Mutations in an antibody Fv modelled against a DUF4189 domain-containing protein

The starting design is an antibody Fv that sits across a helix and the adjoining strands of its target, a DUF4189 domain-containing protein from Acaryochloris. All structures and binding outcomes here are computed, and none is measured.

Target: MFHSKISQVLIATMFSVPAVGLVGAQNALANANYGAMAYSVSTGSHGYSYDYTTPQEATNVAIRFCEKYAKTGDCKSLVVFKNGCGALARASDYSAGSGWGVDRATAESYALQSCQKYGPNCKVVSWVCTSR

Starting design: VH: EVKLHQSGAELVNPGASVKISCKAPGYTYKSDFIEWVKQRPGHGLEWIGEIYPSSGDINYNEKFKDKATFTADTSSNTAYMQLSSLTSDDSAVYYCAKHPADYWGQGTTVTVSS VL: DIELTQSPSSMYASLGERVTITCKASQDYHGYLNWFQQKPGKSPKTLIYHASKLDDGVPSRFSGSGSGQDYSLIISSLEFEDMGIYYCLQADHRTDTFGGGTKLELK

Co-folded model of the target and the binder:
């Protein structure tokens, strides 16, 4: 019954971002710093987002993008990040890992390390970076 | 067989608005995107944007954000695209499609008279 | 942002010929790459999604390959019904981008 495939817990750093409620619109672009990556273990489909102002919005967009192709309802966020890059790796049995870092190489390295704990023949399938 | 059905052809004056419907009988839009695409004669396909009917979330191609407005009525399984301030450049066939473009509507021809 | 360059813009080919149509992205971007066919007078139809996965009901003579910036659609043996215009599309988290299209005509 249980899938055995594992969504990897990732190092998501939640930063204190200045509140935008009373600041008005002039700072909207300066606050677009979050990204996320989502994955469907049943289909191997993925989704991503970057340059969103909140981690919740980034997560929701990544999941919706993932579901556009998976169509299963099982897409889950594997990583949320800020001011950097995120990556997703997938094993041949569709288990997966994720990671983030200050640059693509770091994010991909962490994603592969995470994926290798759970499945064989891991490959990076996607990466994205915020614009900062 | 599931098909998207679009409203009929429109002949309209410059400056007018038109609203195109896209209905998918036999299922709901709750978990799907609906995509809108433009095709002018002698030109290729151009992505206008998409709507996620259950949440109302919308992504517009920046080129069309001041031209197109998407809405949806989940109770009738119908999505709508309104085109405003029509010019001759808006004369085209407009398609809707079910994500990920598995099924396309038959197209709606909009002709803006001179 | 992403631009897709499709090549060739048009071509003639004979029945039974192997046909290759290419799509080159302006940068290495990580969305989905899809292929569509539009026969004369008809709506577009999905052929391939995610670079190489055939949509249901698409004949096995169609295949797709590529990654990063370079993608190809291949028809292994052209049939009469394959006439039309072929488009690639790159999907991203907020926007999609079509290639310019390739018109395929039988010789």
């Amino acid at each position: 019954m249980f899938h055995s495939k594992i969504s990897q817990v990732l190092i998501a750093t939640m930063f204190s971002v200045p509140a935008v409620g009373l600041v008005g619109a002039q700072n909207a672009l300066a606050n677009a710093n979050y990204g996320a990556m989502a994955y469907s273990v049943s289909t191997g489909s993925h989704g991503y987002s970057y340059d969103y102002t909140t981690p919740q919005e980034a997560t929701n967009v990544a999941i919706r993008f993932c579901e556009k192709y998976a169509k299963t309802g099982d897409c889950k966020s594997l990583v949320v990040f800020k001011n950097g890059c995120g990556a997703l790796a997938r094993a041949s049995d569709y288990s997966a890992g994720s990671g983030w870092g200050v640059d693509r190489a770091t994010a991909e390295s962490y994603a592969l390390q995470s994926c290798q704990k759970y499945g064989p023949n891991c490959k990076v399938v996607s990466w994205v970076c915020t614009s900062r | 067989e599931v098909k998207l059905h679009q409203s009929g052809a429109e002949l309209v004056n410059p400056g007018a608005s038109v609203k195109i419907s896209c209905k998918a009988p036999g299922y709901t839009y709750k978990s799907d995107f609906i995509e809108w695409v433009k095709q002018r004669p002698g030109h290729g396909l151009e992505w206008i944007g998409e709507i996620y009917p259950s949440s109302g979330d919308i992504n517009y191609n920046e080129k069309f954000k001041d031209k197109a407005t998407f809405t949806a009525d989940t109770s009738s399984n119908t999505a709508y695209m309104q085109l405003s301030s029509l010019t001759s450049d808006d004369s085209a066939v407009y398609y809707c499609a079910k994500h990920p473009a598995d099924y396309w509507g038959q197209g709606t021809t909009v002709t803006v008279s001179s | 942002d992403i631009e897709l360059t499709q090549s060739p813009s048009s071509m003639y080919a004979s029945l039974g010929e192997r046909v290759t149509i290419t799509c080159k992205a302006s940068q290495d971007y990580h969305g989905y790459l899809n292929w569509f066919q539009q026969k004369p007078g008809k709506s577009p139809k999905t052929l391939i999604y995610h670079a190489s996965k055939l949509d249901d009901g698409v004949p096995s003579r169609f295949s797709g390959s590529g990654s990063g910036q370079d993608y190809s659609l291949i028809i292994s043996s052209l049939e009469f019904e394959d006439m039309g215009i072929y488009y690639c599309l790159q999907a991203d988290h907020r926007t999609d981008t079509f290639g310019g299209g390739t018109k395929l005509e039988l010789k």

Numbering is sequential along each chain, and binder residues are marked VH or VL. VH faces the helix, where VH E35 and VH E50, joined by VL D96, form salt bridges with target K68. VH F33 packs on that lysine, while VH Y52 and VH D57 meet target R64. VL spans the helix residues F65 and Y69 and the strand residues H46, Y48, Y50, Y52 and W127 of the target. Each step is made on the best design so far, called the parent, and compared with it.

The first step mutates R to A at position 94 of VL, and predicted affinity falls sharply. In the parent, this CDR-L3 arginine packs on target Y52 and hydrogen bonds to it. A methyl group offers neither the reach nor the hydrogen bond donors, which may explain why the variant cannot be placed reliably. The parent stays.

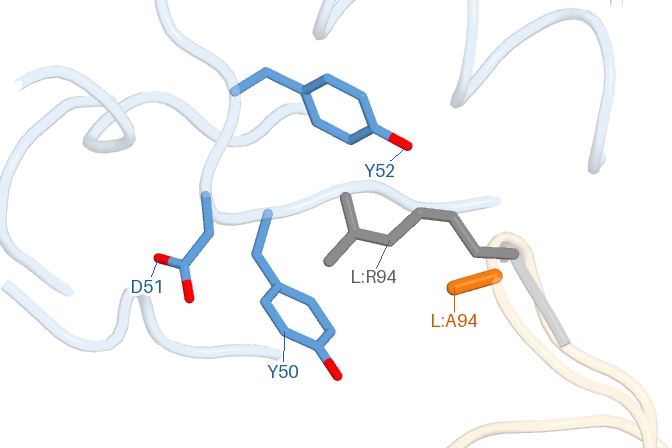
VL R to A at position 94, laid onto the parent's pose near target Y50, D51 and Y52, with the old side chain gray, the new one orange and target residues blue. Only one of the repeated predictions is pictured each time, with dashes for its possible hydrogen bonds; some don't hold up in repeat predictions, and the text doesn't count them.

With N to Y at position 34 of VL, the Fv is predicted to bind much more weakly. The asparagine hydrogen bonds to target Y69, whereas the variant has no dependable pose. A large ring probably does not fit where the short amide sits, and the asparagine is retained.

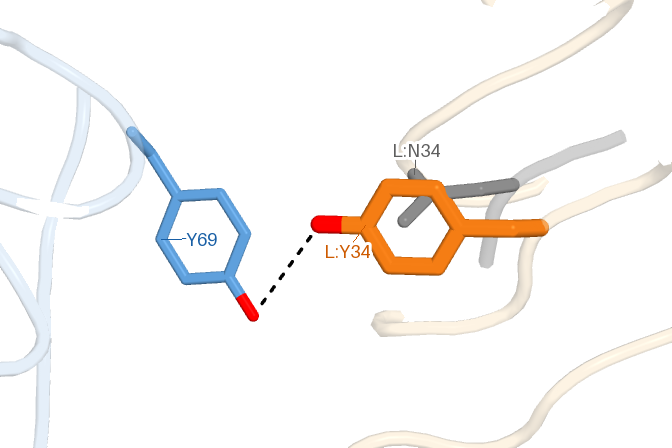
VL N to Y at position 34, with target Y69.

Mutating D to E at position 92 of VL brings a large fall in predicted affinity and is not kept. The aspartate packs on target Y48 and hydrogen bonds to it, and with glutamate the pose becomes uncertain. Since the charge is unchanged, side-chain length seems to matter here.

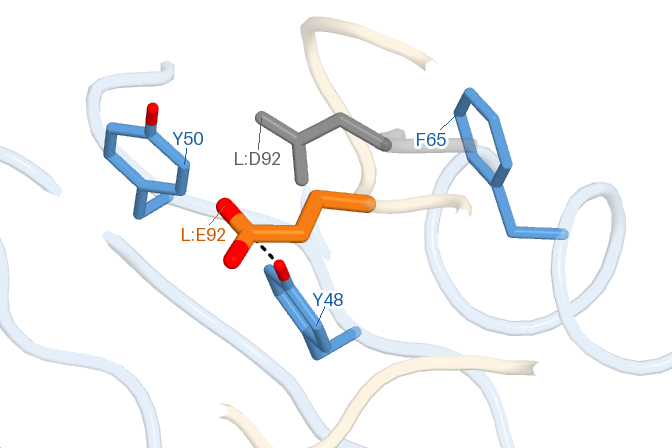
VL D to E at position 92, with target Y48, Y50 and F65.

The next step, H to Y at position 30 of VL, is predicted to bind far more weakly. This CDR-L1 histidine lies against target Y48 and W127 and hydrogen bonds to the backbone of W127. Tyrosine is also aromatic but is longer, and plausibly cannot reproduce that bond. No trustworthy pose emerges, and the histidine stays.

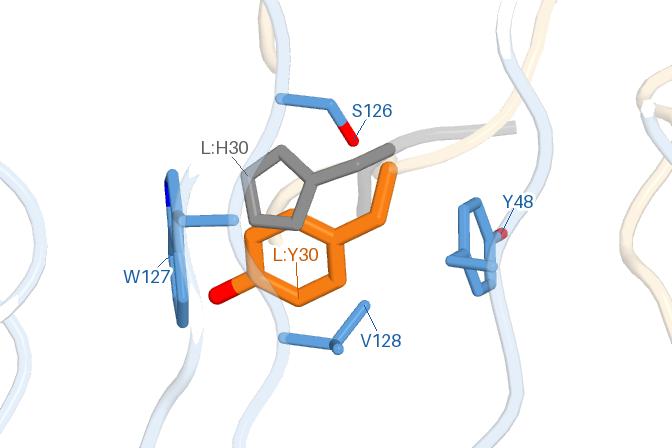
VL H to Y at position 30, laid onto the parent's pose near target Y48, S126 and W127.

For Y to V at position 32 of VL, predicted affinity is about unchanged. The tyrosine packs on target H46, F65 and Y69 and hydrogen bonds to the H46 backbone. Valine keeps only the packing on F65 and Y69, but VL Y49 now meets target Y69, and VL H50 meets target S45 and H46. These gains may offset the loss. The parent is not replaced.

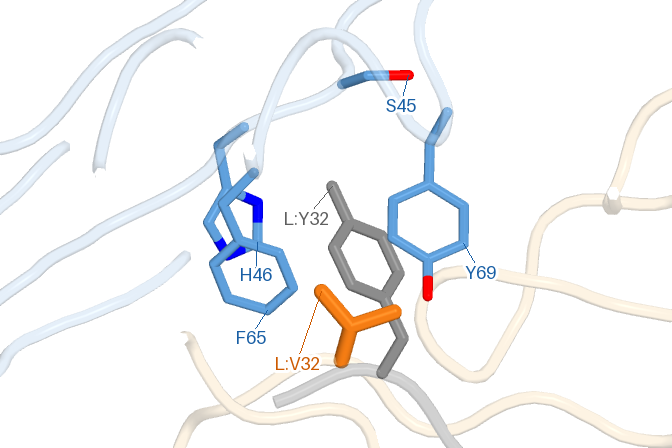
VL Y to V at position 32, with target S45, H46, F65 and Y69.

When VL is mutated from D to L at position 92, predicted affinity falls steeply. Leucine branches like aspartate but cannot make its hydrogen bond to target Y48, and the variant finds no convincing placement. Taken with the glutamate result, this suggests a need for a side chain that is both short and polar. Aspartate remains.

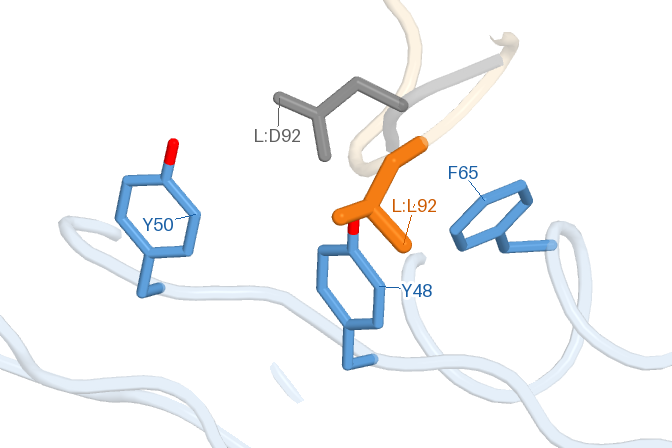
VL D to L at position 92, laid onto the parent's pose near target Y48, Y50 and F65.

The variant with Y to A at position 29 of VL is predicted to bind much more weakly and is dropped. The tyrosine has no persistent contact with the target, so the contacts do not explain why the pose becomes unreliable. A large side chain here might support the shape of CDR-L1.

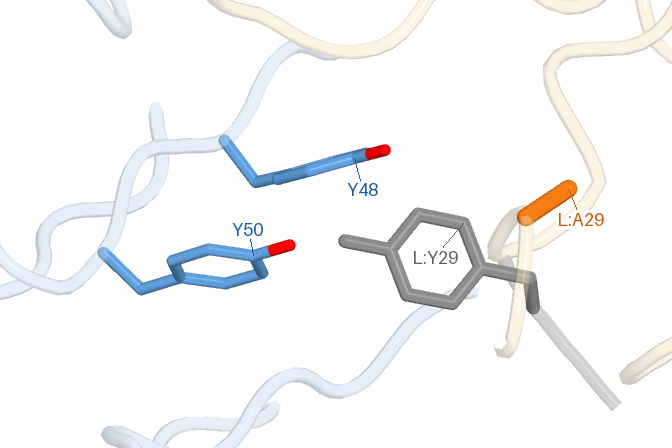
VL Y to A at position 29, with target Y48 and Y50.

On mutation of F to N at position 33 of VH, predicted affinity rises. The phenylalanine packs on target K68, which the asparagine only grazes, and VH P100 now packs on the lysine. The salt bridge from VL D96 to K68 is lost, as is the hydrogen bond from VL H93 to target Y52, so the contacts do not readily account for the gain. A smaller polar neighbour may suit the charged lysine. This design becomes the parent.

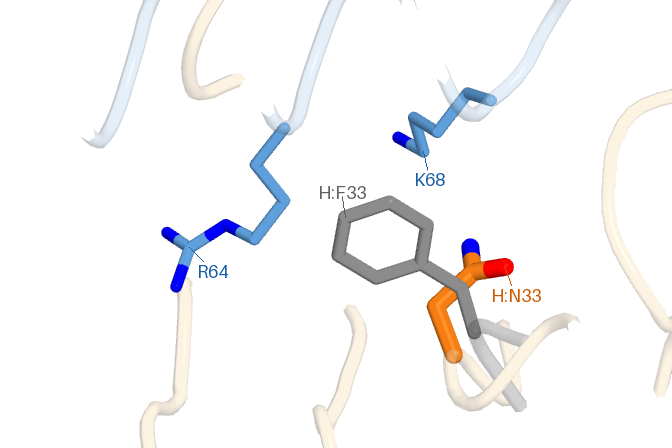
VH F to N at position 33, with target R64 and K68.

One step combines Y to P at position 52 and P to R at position 100 of VH with A to S at position 91 of VL, and predicted affinity falls greatly. In the parent, VH Y52 packs on target R64, VH P100 packs on target K68 and Y69, and VL A91 lightly brushes target Y48, F65 and Y69. The variant has no reliable pose and is discarded. Lost packing or a new positive charge beside K68 could contribute, but the effects cannot be separated.

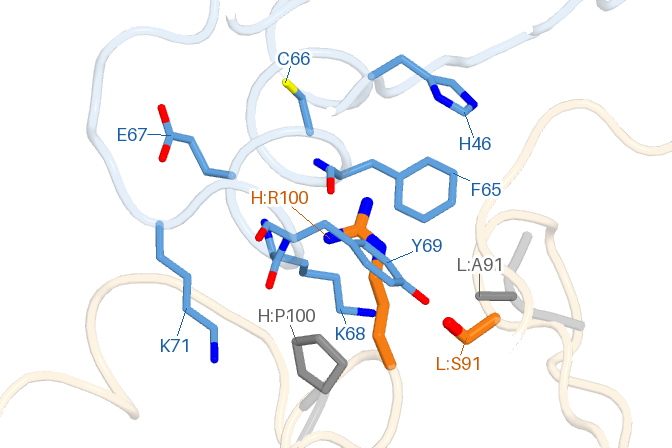
VH P to R at position 100 and VL A to S at position 91, laid onto the parent's pose near target F65, K68 and Y69.

Predicted affinity after S to T at position 55 of VH is essentially the same. Both residues only skim target R64 from CDR-H2, so the extra methyl probably has little to act on. VH S31 gains packing on target E67, while VH P100 loses its packing on target K68. Serine is kept.

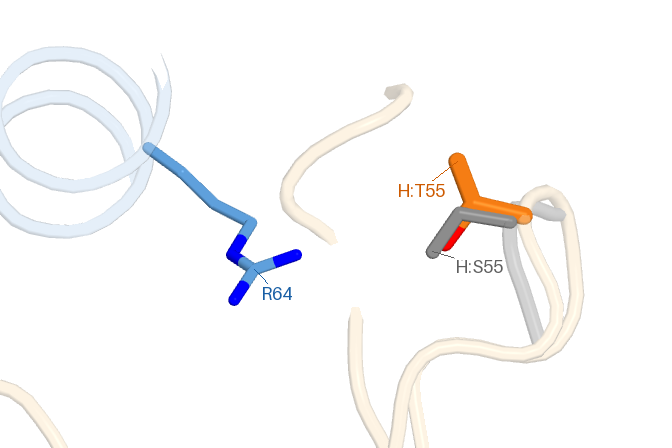
VH S to T at position 55, with target R64.

A design carrying Y to A at position 52 of VH, G to N at position 31 of VL and A to S at position 91 of VL is predicted to bind more weakly. VH A52 gives up the packing on target R64, VL N31 loses the glycine's faint contact with target H46 and Y48, and a salt bridge from VL D28 to target R104 disappears. On the other hand, VL S91 packs on target F65 and hydrogen bonds to Y69, and VL H93 and R94 gain hydrogen bonds to target Y52. The losses apparently outweigh the gains, though no single mutation can be blamed. The parent stands.

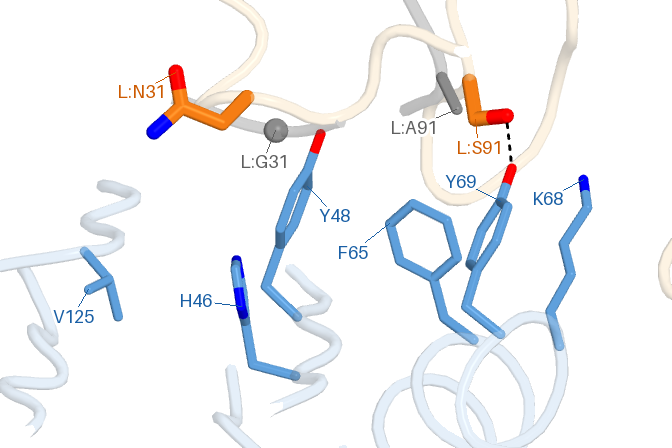
VL A to S at position 91 and G to N at position 31, with target H46, Y48, F65 and Y69.

Combining Y to W at position 52 and D to E at position 57 of VH with A to R at position 91 of VL gives a variant predicted to bind far more weakly. The parent holds target R64 through packing by both VH residues and a salt bridge from the aspartate, and VL A91 lies near target F65 and Y69. All the replacements are larger, so crowding is a plausible reason that no credible pose is found. None is retained.

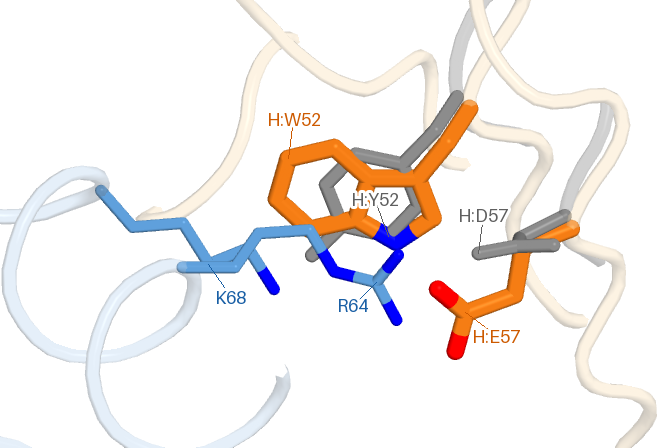
VH D to E at position 57 and Y to W at position 52, laid onto the parent's pose near target R64 and K68.

With E to W at position 35 of VH, together with Y to L at position 29 and R to W at position 94 of VL, predicted affinity falls by a wide margin. VH W35 cannot form the salt bridge to target K68, and VL L29 loses a marginal contact with target Y48. The Fv adopts a different pose, in which VL W94 leaves target Y52, packs on target S92 and makes a backbone hydrogen bond with target K123. Removing anchors on both helix and strand may drive this shift. The parent is unchanged.

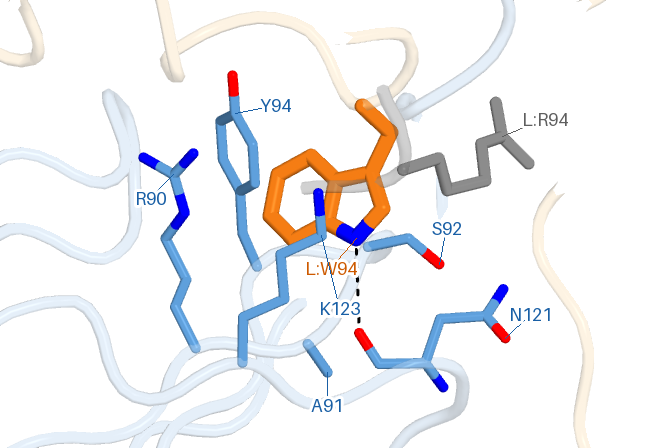
VL R to W at position 94, with the parent laid onto the variant's pose near target S92 and K123.

The mutation Y to S at position 32 of VL is predicted to weaken binding and is set aside. Serine loses the tyrosine's contacts with target H46 and F65 and scarcely reaches Y69. New packing of VH Y52 on target K68 and VL H50 on target S45 does not appear to compensate. Because valine is tolerated, the position seems to need nonpolar bulk against F65 and Y69 more than a hydroxyl.

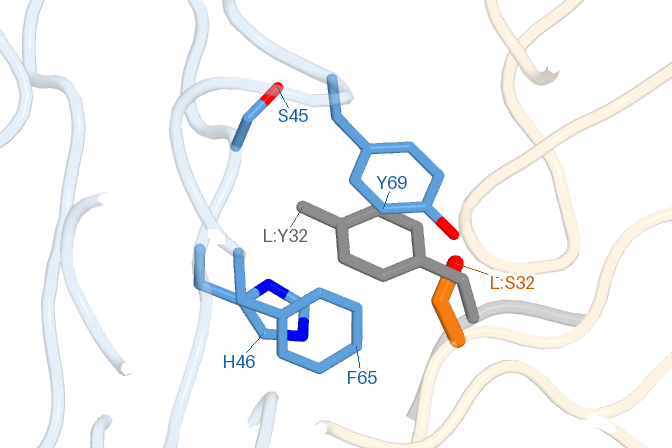
VL Y to S at position 32, with target S45, H46, F65 and Y69.

After S to G at position 31 of VH, the Fv is predicted to bind more tightly. The serine has no lasting target contact, while glycine comes just within reach of target R64, E67 and K68. Nearby, VH Y29 and K30 now pack on E67, suggesting that a flexible residue without a side chain lets CDR-H1 settle closer to the helix. The mutation is carried forward.

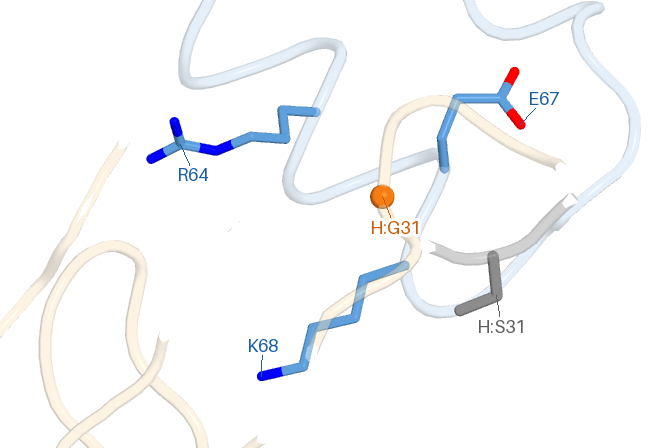
VH S to G at position 31, with the parent laid onto the variant's pose near target R64, E67 and K68.

Mutating H to P at position 93 of VL raises predicted affinity. Proline keeps the histidine's packing on target Y48, Y50 and F65 but gives up S49 and Y52. Around it, VL A91 packs on F65, VL D92 exchanges its contacts with Y48 for packing on Y50, and VL R94 hydrogen bonds to the Y50 backbone. The compact, rigid ring may hold CDR-L3 in a shape that suits this aromatic patch. This variant is the new parent.

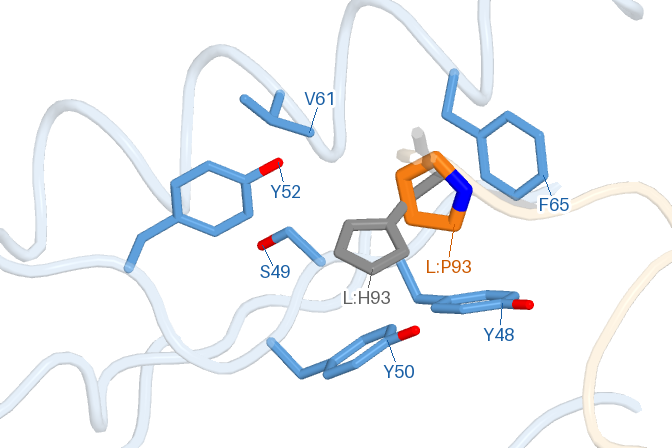
VL H to P at position 93, with target Y48, Y50, Y52 and F65.

A step joining G to L at position 56 and A to D at position 101 of VH with Y to R at position 29 of VL is predicted to bind more tightly. Neither new VH residue contacts the target consistently, although the old alanine grazed target K71. VL R29 hydrogen bonds to target Y48, where the tyrosine had no stable contact. VH Y29 moves from target E67 to T72 and G73, and VH H99 packs on target K68, while VL H30 and Y32 lose hydrogen bonds involving backbone atoms, with target S126 and H46 respectively. The arginine's reach may help, but the gain belongs to the combination, which is kept.

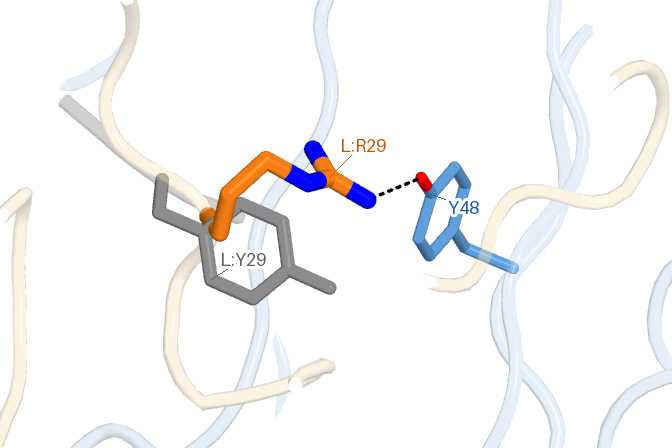
VL Y to R at position 29, with target Y48.

This last design is the best overall, with a confidently modelled interface, and is predicted to bind much more tightly than the start. It carries G31, N33, L56 and D101 in VH, and R29 and P93 in VL.

Final design: VH: EVKLHQSGAELVNPGASVKISCKAPGYTYKGDNIEWVKQRPGHGLEWIGEIYPSSLDINYNEKFKDKATFTADTSSNTAYMQLSSLTSDDSAVYYCAKHPDDYWGQGTTVTVSS VL: DIELTQSPSSMYASLGERVTITCKASQDRHGYLNWFQQKPGKSPKTLIYHASKLDDGVPSRFSGSGSGQDYSLIISSLEFEDMGIYYCLQADPRTDTFGGGTKLELK

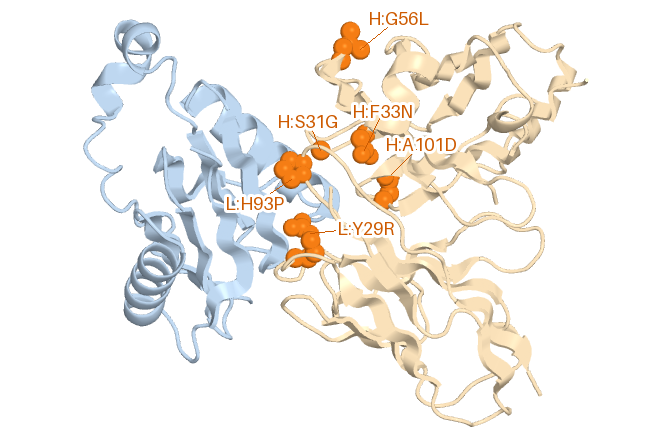
The final complex, with the target pale blue, the binder pale orange and side chains that differ from the start as orange spheres.

Overall, the predictions favor acidic partners for the target's basic residues. In the final model, VH E35 and E50 pair with target K68, VH D57 with R64, VH D102 and VL D55 and D56 with K71, and VL D28 with R104, although most of these are not tested individually. Beside the helix, they favor glycine at VH 31 and a small amide at VH 33. On the aromatic patch of target Y48, Y50, F65 and Y69, they favor proline at VL 93 and nonpolar bulk at VL 32, flanked by well-fitted hydrogen-bonding groups: asparagine at VL 34, aspartate at VL 92, histidine at VL 30 against target W127, and arginine at VL 94 along target Y50 to Y52. They disfavor tyrosine at VL 30 or 34, a longer or nonpolar residue at VL 92, serine at VL 32, and trimming VL 29 or 94 to alanine.